Mutating a minibinder against a Megamonas PTS EIIA domain

The target is a PTS EIIA type-4 domain-containing protein from Megamonas: MNKFFIKMQNIYGGCKMKFLLITHGNLAEGLLHSAKMLIGELKEVDFISFKETMGNEDLELLITNYINDNQSKELLIFTDILGGTPFNLSTLAAFEKNNIAILYGINLPTFIECYMNKDILTLDKMKKHILENASQTIGISDL

The starting binder has 63 residues: MRESREERRERRRRREERELRRAAPRVLKRYGEEHGVSEEELAAARARLMALLERLIENMPDY

Here is the predicted structure of the unmutated complex.
Amino acid sequence: MNKFFIKMQNIYGGCKMKFLLITHGNLAEGLLHSAKMLIGELKEVDFISFKETMGNEDLELLITNYINDNQSKELLIFTDILGGTPFNLSTLAAFEKNNIAILYGINLPTFIECYMNKDILTLDKMKKHILENASQTIGISDL
Amino acid sequence: MRESREERRERRRRREERELRRAAPRVLKRYGEEHGVSEEELAAARARLMALLERLIENMPDY
């Protein structure tokens, strides 16, 4: 396979990065519903709701299985709160795996921005992009 | 009679810390199985994992 074909697959293949949203309660599902209203159907995006009926070991198993099922892909995990159970267990499950990044403090504009670049950026470039744009996603109107 | 808001936060914090400490051995076991490492390499990985665990505990919010 020549270099041009490989480069085109990375640009147009779009399946090298997966998104997993993990939040307390229904936040992830609601955020994805809102995103679909704005930009249509989403590909390679999954979520896990940490429900009050779940134990930490239940969530840990779900995360671990997801990571194992996607070892050949870059994975961006979106969580709601720094230091919350979704963040903590994702961070532990990703221990010394260089194909995984974990975001905390997800909001709708950040998710949409990430999604629109999902097929364009590598995980390392995505992390830089998120950090460069984070301060623009929350503000107080001066109008 | 009823547990205060602060007492609930503290109980939840202690429970989460305990659960994270219980999860760490499972993470290390999976690491060892995936890498097939020597006992020396596994001990080094354990030290790095425990350092990560302590950072997670330090960063827990007071909700």

All structures and binding outcomes here are computed, not measured.

The site combines helices and loops. The target offers a polar cluster (Asn56, Thr85, Asn88), an acidic pair (Glu57, Glu60), a largely hydrophobic patch (Phe87, Thr91, Leu92, Phe95) followed by Glu96 and Lys97, and a loop from Ile81 to Gly84. The binder meets these with two helices and a tail. Each round mutates the parent sequence, meaning the best design so far.

Round 1 pairs Glu19→Asn in the first helix with Met60→Ile in the tail. The predicted interaction keeps about the strength of the parent sequence. Both versions of residue 19 rest against target Asn56, and both versions of residue 60 only graze target Gly83 and Asn88. Neither mutation is kept.

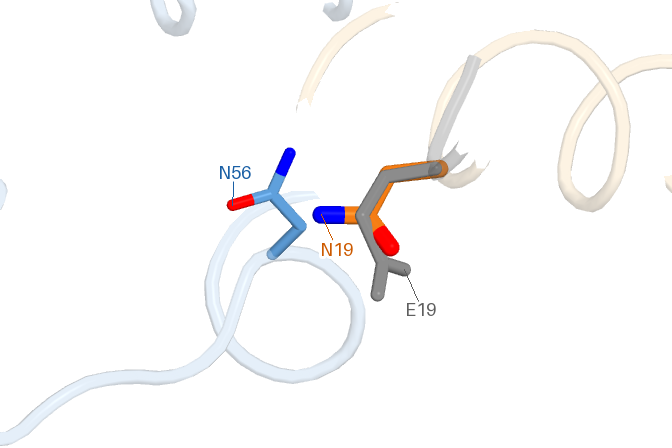
Glu19→Asn beside target Asn56, with the old side chain gray, the new one orange and the target blue. Throughout, dashed lines are the polar contacts of just the one model drawn; the text counts only contacts that most of the models share.

Round 2 tries Arg30→Asp in the first helix. The computed verdict is greatly reduced binding. Arg30 forms a salt bridge with target Glu60 and leans on target Thr64, whereas aspartate just brushes the threonine. Binder Arg26 also loses target Glu57. A negative charge probably sits badly beside this acidic pair.

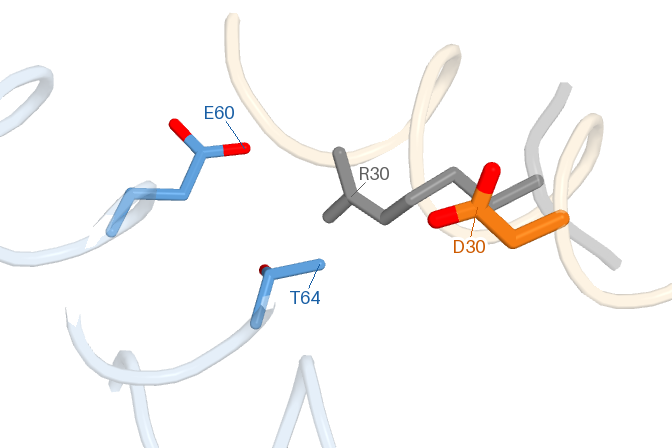
Arg30→Asp with target Glu60 and Thr64.

In round 3, swapping in Glu16→Asn and Leu20→Asn is expected to make a far weaker binder. In the parent's first helix, Glu16 hydrogen-bonds to target Asn56, Thr85 and Asn88, and Leu20 lies against that same Asn88. The variant cannot be placed reliably on the target, so its contacts are unknown, and either mutation could be responsible.

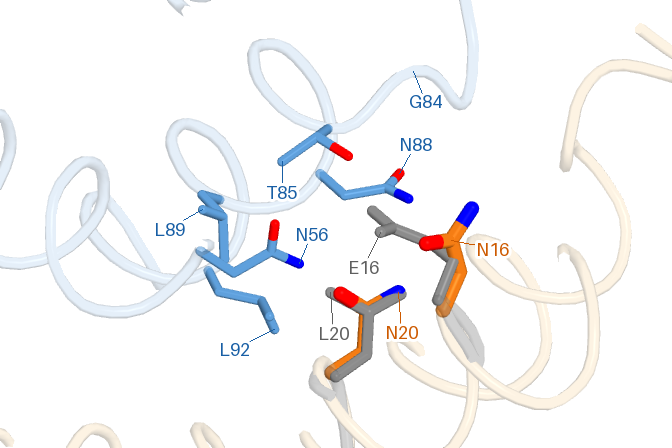
Glu16→Asn and Leu20→Asn near target Asn56, Thr85, Asn88 and Leu92.

Round 4 brings Glu16→Asp and, in the second helix, Arg48→Lys. Together they are predicted to hinder binding. Asp16 keeps the charge but loses the hydrogen bonds, plausibly because it is one carbon shorter. Lys48 stays against target Phe95, now joined by binder Ala45, but lacks arginine's salt bridge to target Glu96. This round alone cannot separate the two losses.

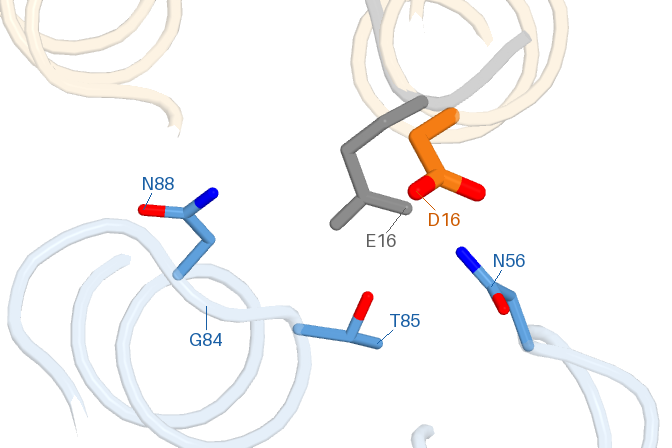
Glu16→Asp with target Asn56, Gly84, Thr85 and Asn88.

Round 5 makes Pro61→Ser in the tail. In the model, this appears to leave the design better at binding the target. Serine keeps proline's contact with target Gly83 and adds a hydrogen bond between the two backbones. Unlike proline, serine has a backbone NH and no restraining ring, and either difference might allow that bond. Ser61 joins the parent sequence.

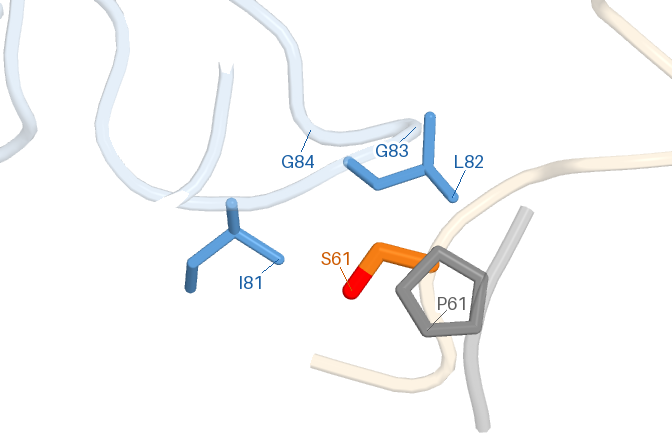
Pro61→Ser beside target Ile81, Leu82, Gly83 and Gly84.

Round 6 combines Glu16→Gln and Ala23→His in the first helix. The modelled interaction loses a great deal of strength against the parent sequence. His23 reaches target Glu57, Glu60 and Leu89, where alanine hardly meets the surface. But Gln16 makes none of glutamate's hydrogen bonds, and binder Glu19 slips off target Asn56. Glutamine matches glutamate in length, so the missing charge may matter, though histidine could also be crowding the interface.

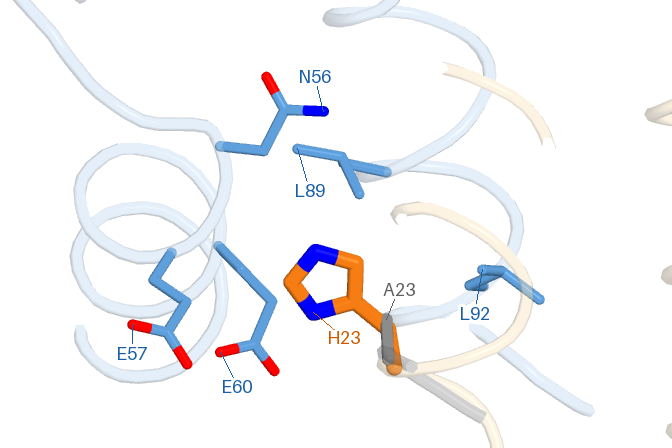
Ala23→His among target Glu57, Glu60, Leu89 and Leu92.

Round 7 tries His35→Asn in the first helix with Met60→Ile. The verdict is improved predicted binding. The contacts do not explain it: residue 35 has no lasting target partner in either form, and residue 60 still only skims target Gly83 and Asn88. Neither mutation can take sole credit, and both enter the parent sequence.

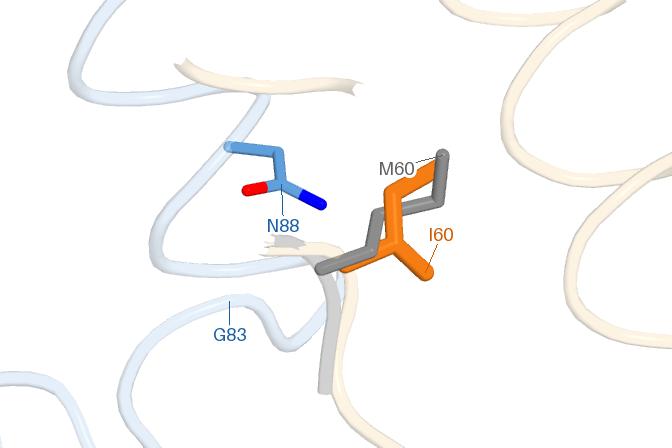
Met60→Ile with target Gly83 and Asn88.

Round 8 swaps in Glu16→Arg and Glu34→Arg, which is expected to leave a weaker binder. Arg16 loses the hydrogen bonds to the polar cluster. Farther along the first helix, Glu34's salt bridge with target Lys97 gives way to two neighboring positive charges. Binder Glu19 gains a hydrogen bond to target Asn56, while binder Leu56 loses target Phe87. Both charge reversals plausibly cost something.

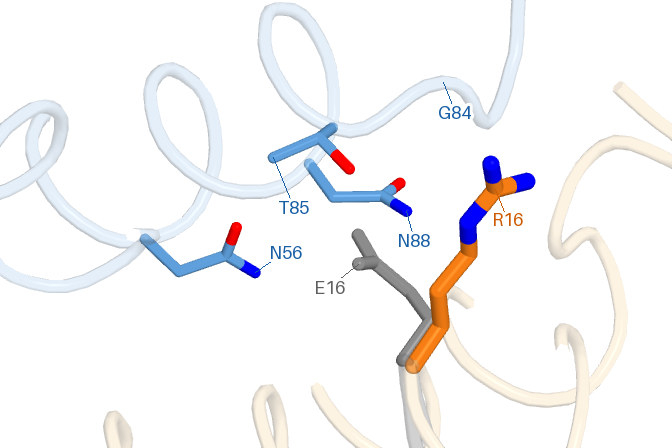
Glu16→Arg with target Asn56, Gly84, Thr85 and Asn88.

Round 9 pairs Arg48→Gln with Ser61→Gly. For this binder, the combination severely hinders predicted binding. The parent's Arg48 holds target Phe95 and Glu96, and its Ser61 bonds to target Gly83. Glutamine removes a charge and glycine may loosen the tail, but no trustworthy model of the complex emerges to test either idea.

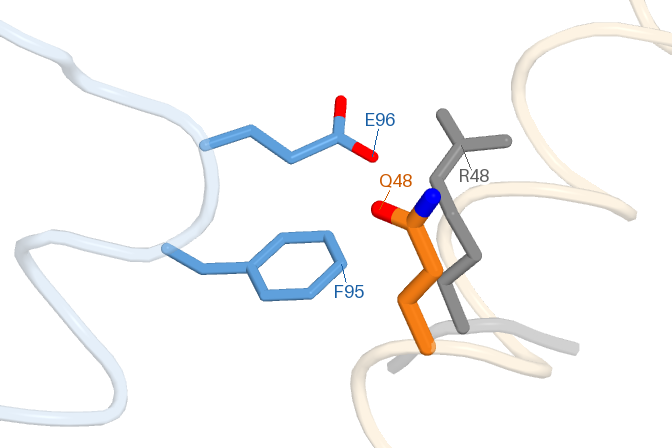
Arg48→Gln with target Phe95 and Glu96.

Round 10 introduces Arg15→Tyr and Glu16→Gly. In the model, they appear to leave the design worse at binding. Tyr15 lightly touches target Asn56, where arginine has no steady partner. Gly16 has no side chain to offer the polar cluster, which seems the likelier cause, and binder Leu56 again loses target Phe87.

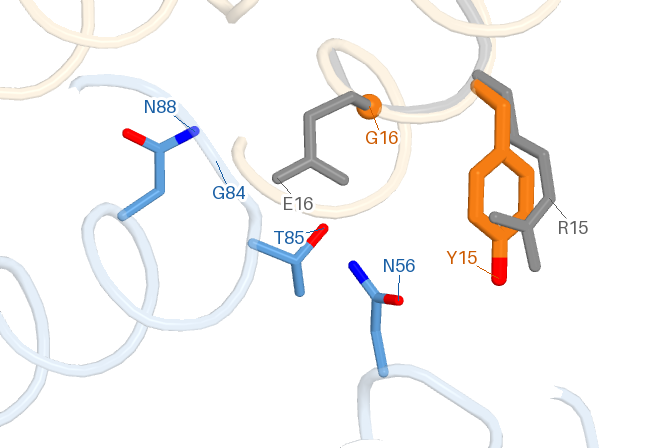
Glu16→Gly and Arg15→Tyr with target Asn56, Gly84, Thr85 and Asn88.

Round 11 makes Tyr31→Phe in the first helix and Tyr63→Arg at the tail's tip. The predicted interaction is far weaker than that of the parent sequence. In the parent, Tyr31 rests on target Phe95 and Tyr63 just reaches target Ile81. The variant has no dependable placement, so it is unclear whether the lost hydroxyl, the altered tail or both are responsible.

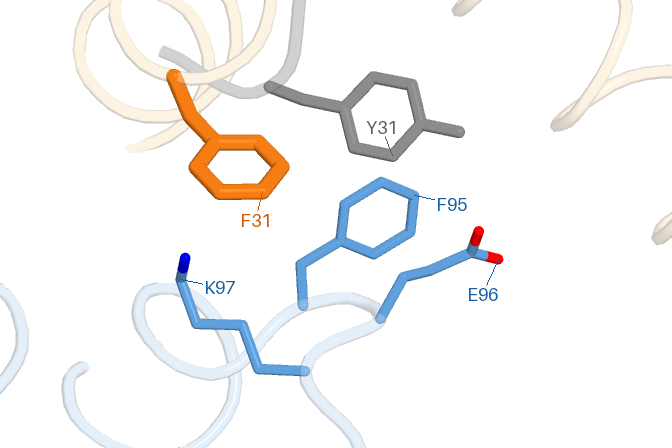
Tyr31→Phe laid onto the parent's pose, with target Phe95, Glu96 and Lys97.

Round 12 tests Arg26→Tyr in the first helix. The computed verdict is reduced binding. Arg26 forms salt bridges with target Glu57 and Glu60, while uncharged tyrosine finds no stable contact. Binder Arg30 also loses its bridge to target Glu60, and binder Leu52 and Leu56 lose target Thr91 and Phe87, respectively. The arginine may therefore help seat both helices.

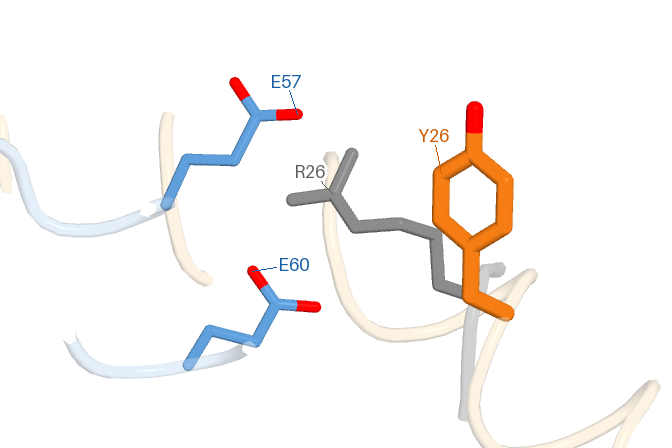
Arg26→Tyr with target Glu57 and Glu60.

In round 13, swapping in Arg48→Lys alone is expected to give about an equally good binder. The bridge to target Glu96 goes, but lysine still lies on target Phe95. New contacts, from binder Tyr31 to target Glu96 and binder Ala45 to target Phe95, may compensate. This points to Glu16→Asp as the problem in round 4, although the parent differs. Arg48 stays.

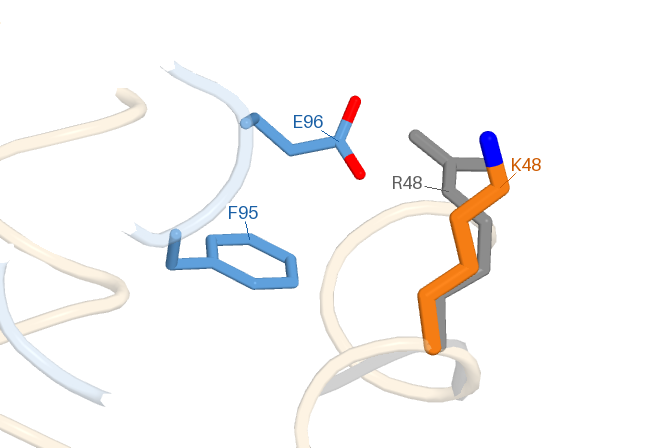
Arg48→Lys with target Phe95 and Glu96.

Round 14 combines Glu16→Tyr and Arg26→Gln. They are predicted to hinder binding greatly. Tyr16 trades the hydrogen bonds for a faint touch on target Thr85, and Gln26 trades the salt bridges for a faint touch on target Glu60. Binder Leu20 gains contact with target Leu92, apparently too little to offset losses at two polar anchors.

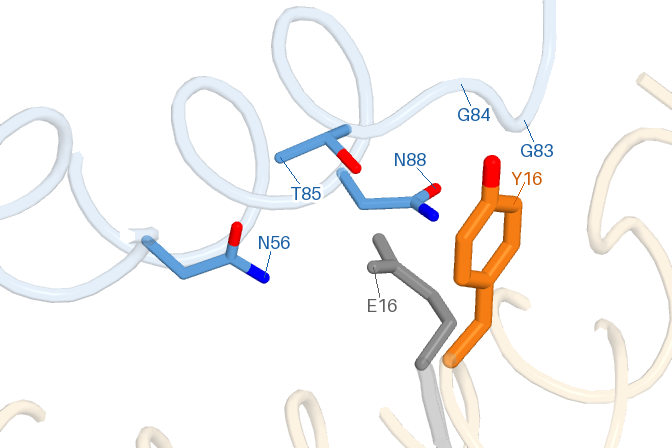
Glu16→Tyr with target Asn56, Gly83, Gly84, Thr85 and Asn88.

Round 15 makes Asn59→Gln at the end of the second helix. In the model, the design appears no better or worse at binding. Asparagine grazes target Leu82 and Gly83, and the longer glutamine adds only a glancing contact with target Phe87. The parent sequence stands.

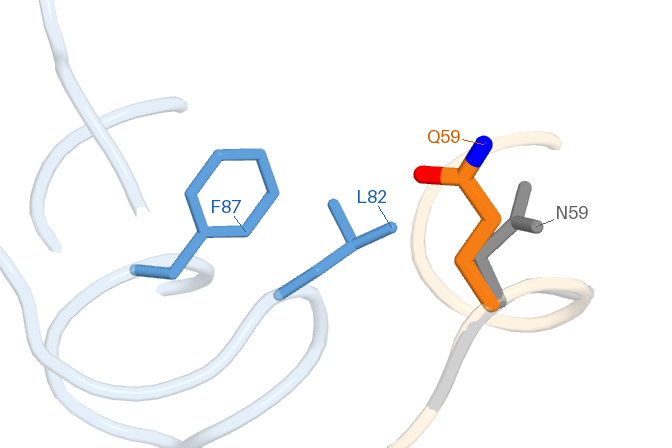
Asn59→Gln with target Leu82 and Phe87.

Round 16 pairs Glu19→Asp with Ser61→Pro. The predicted interaction loses strength against the parent sequence. Asp19 stays against target Asn56 and gains a hydrogen bond to it, while Pro61 gives up the backbone bond to target Gly83. Since this undoes round 5, proline is the likelier cause.

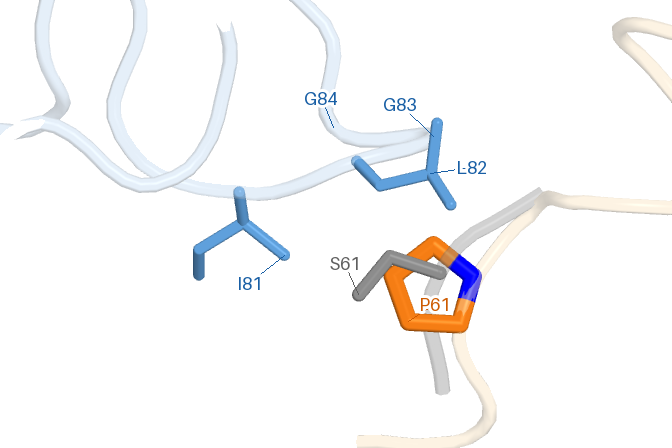
Ser61→Pro beside target Ile81, Leu82, Gly83 and Gly84.

The best design carries His35→Asn, Met60→Ile and Pro61→Ser. It is predicted to bind far better than the start, with a confidently modelled interface. Its sequence is: MRESREERRERRRRREERELRRAAPRVLKRYGEENGVSEEELAAARARLMALLERLIENISDY

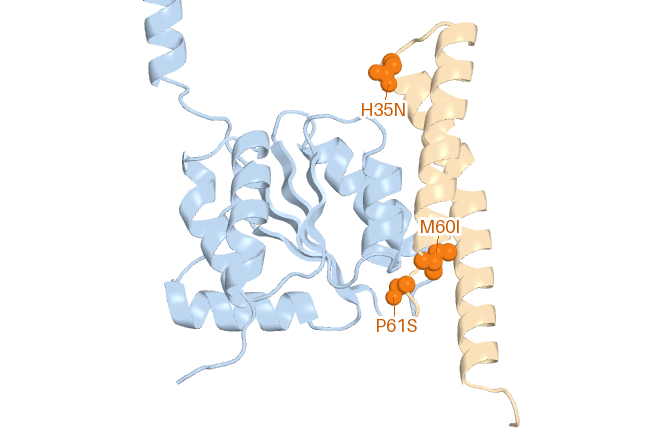
The whole final complex, with the target pale blue, the binder pale orange and side chains that differ from the start as orange spheres.

So what does this target want? The predictions favor glutamate at binder position 16, hydrogen-bonding to target Asn56, Thr85 and Asn88. Every replacement fares worse, though each comes with a second mutation. They also favor arginines at binder positions 26 and 30, facing the target's acidic pair, and serine at 61, whose backbone bonds to target Gly83. Binder Asn35 and Ile60 are favored as a pair, for reasons the contacts leave open.

The best design covers the hydrophobic patch with its Val27, Tyr31, Leu49, Leu52 and Leu56, and pairs its Glu34 with target Lys97, though none of these is tested alone. Binder position 48 accepts either arginine or lysine against target Phe95. In the binder, the predictions argue against an acid at 30, tyrosine at 26, proline at 61, and giving up Glu16 for extra contacts nearby.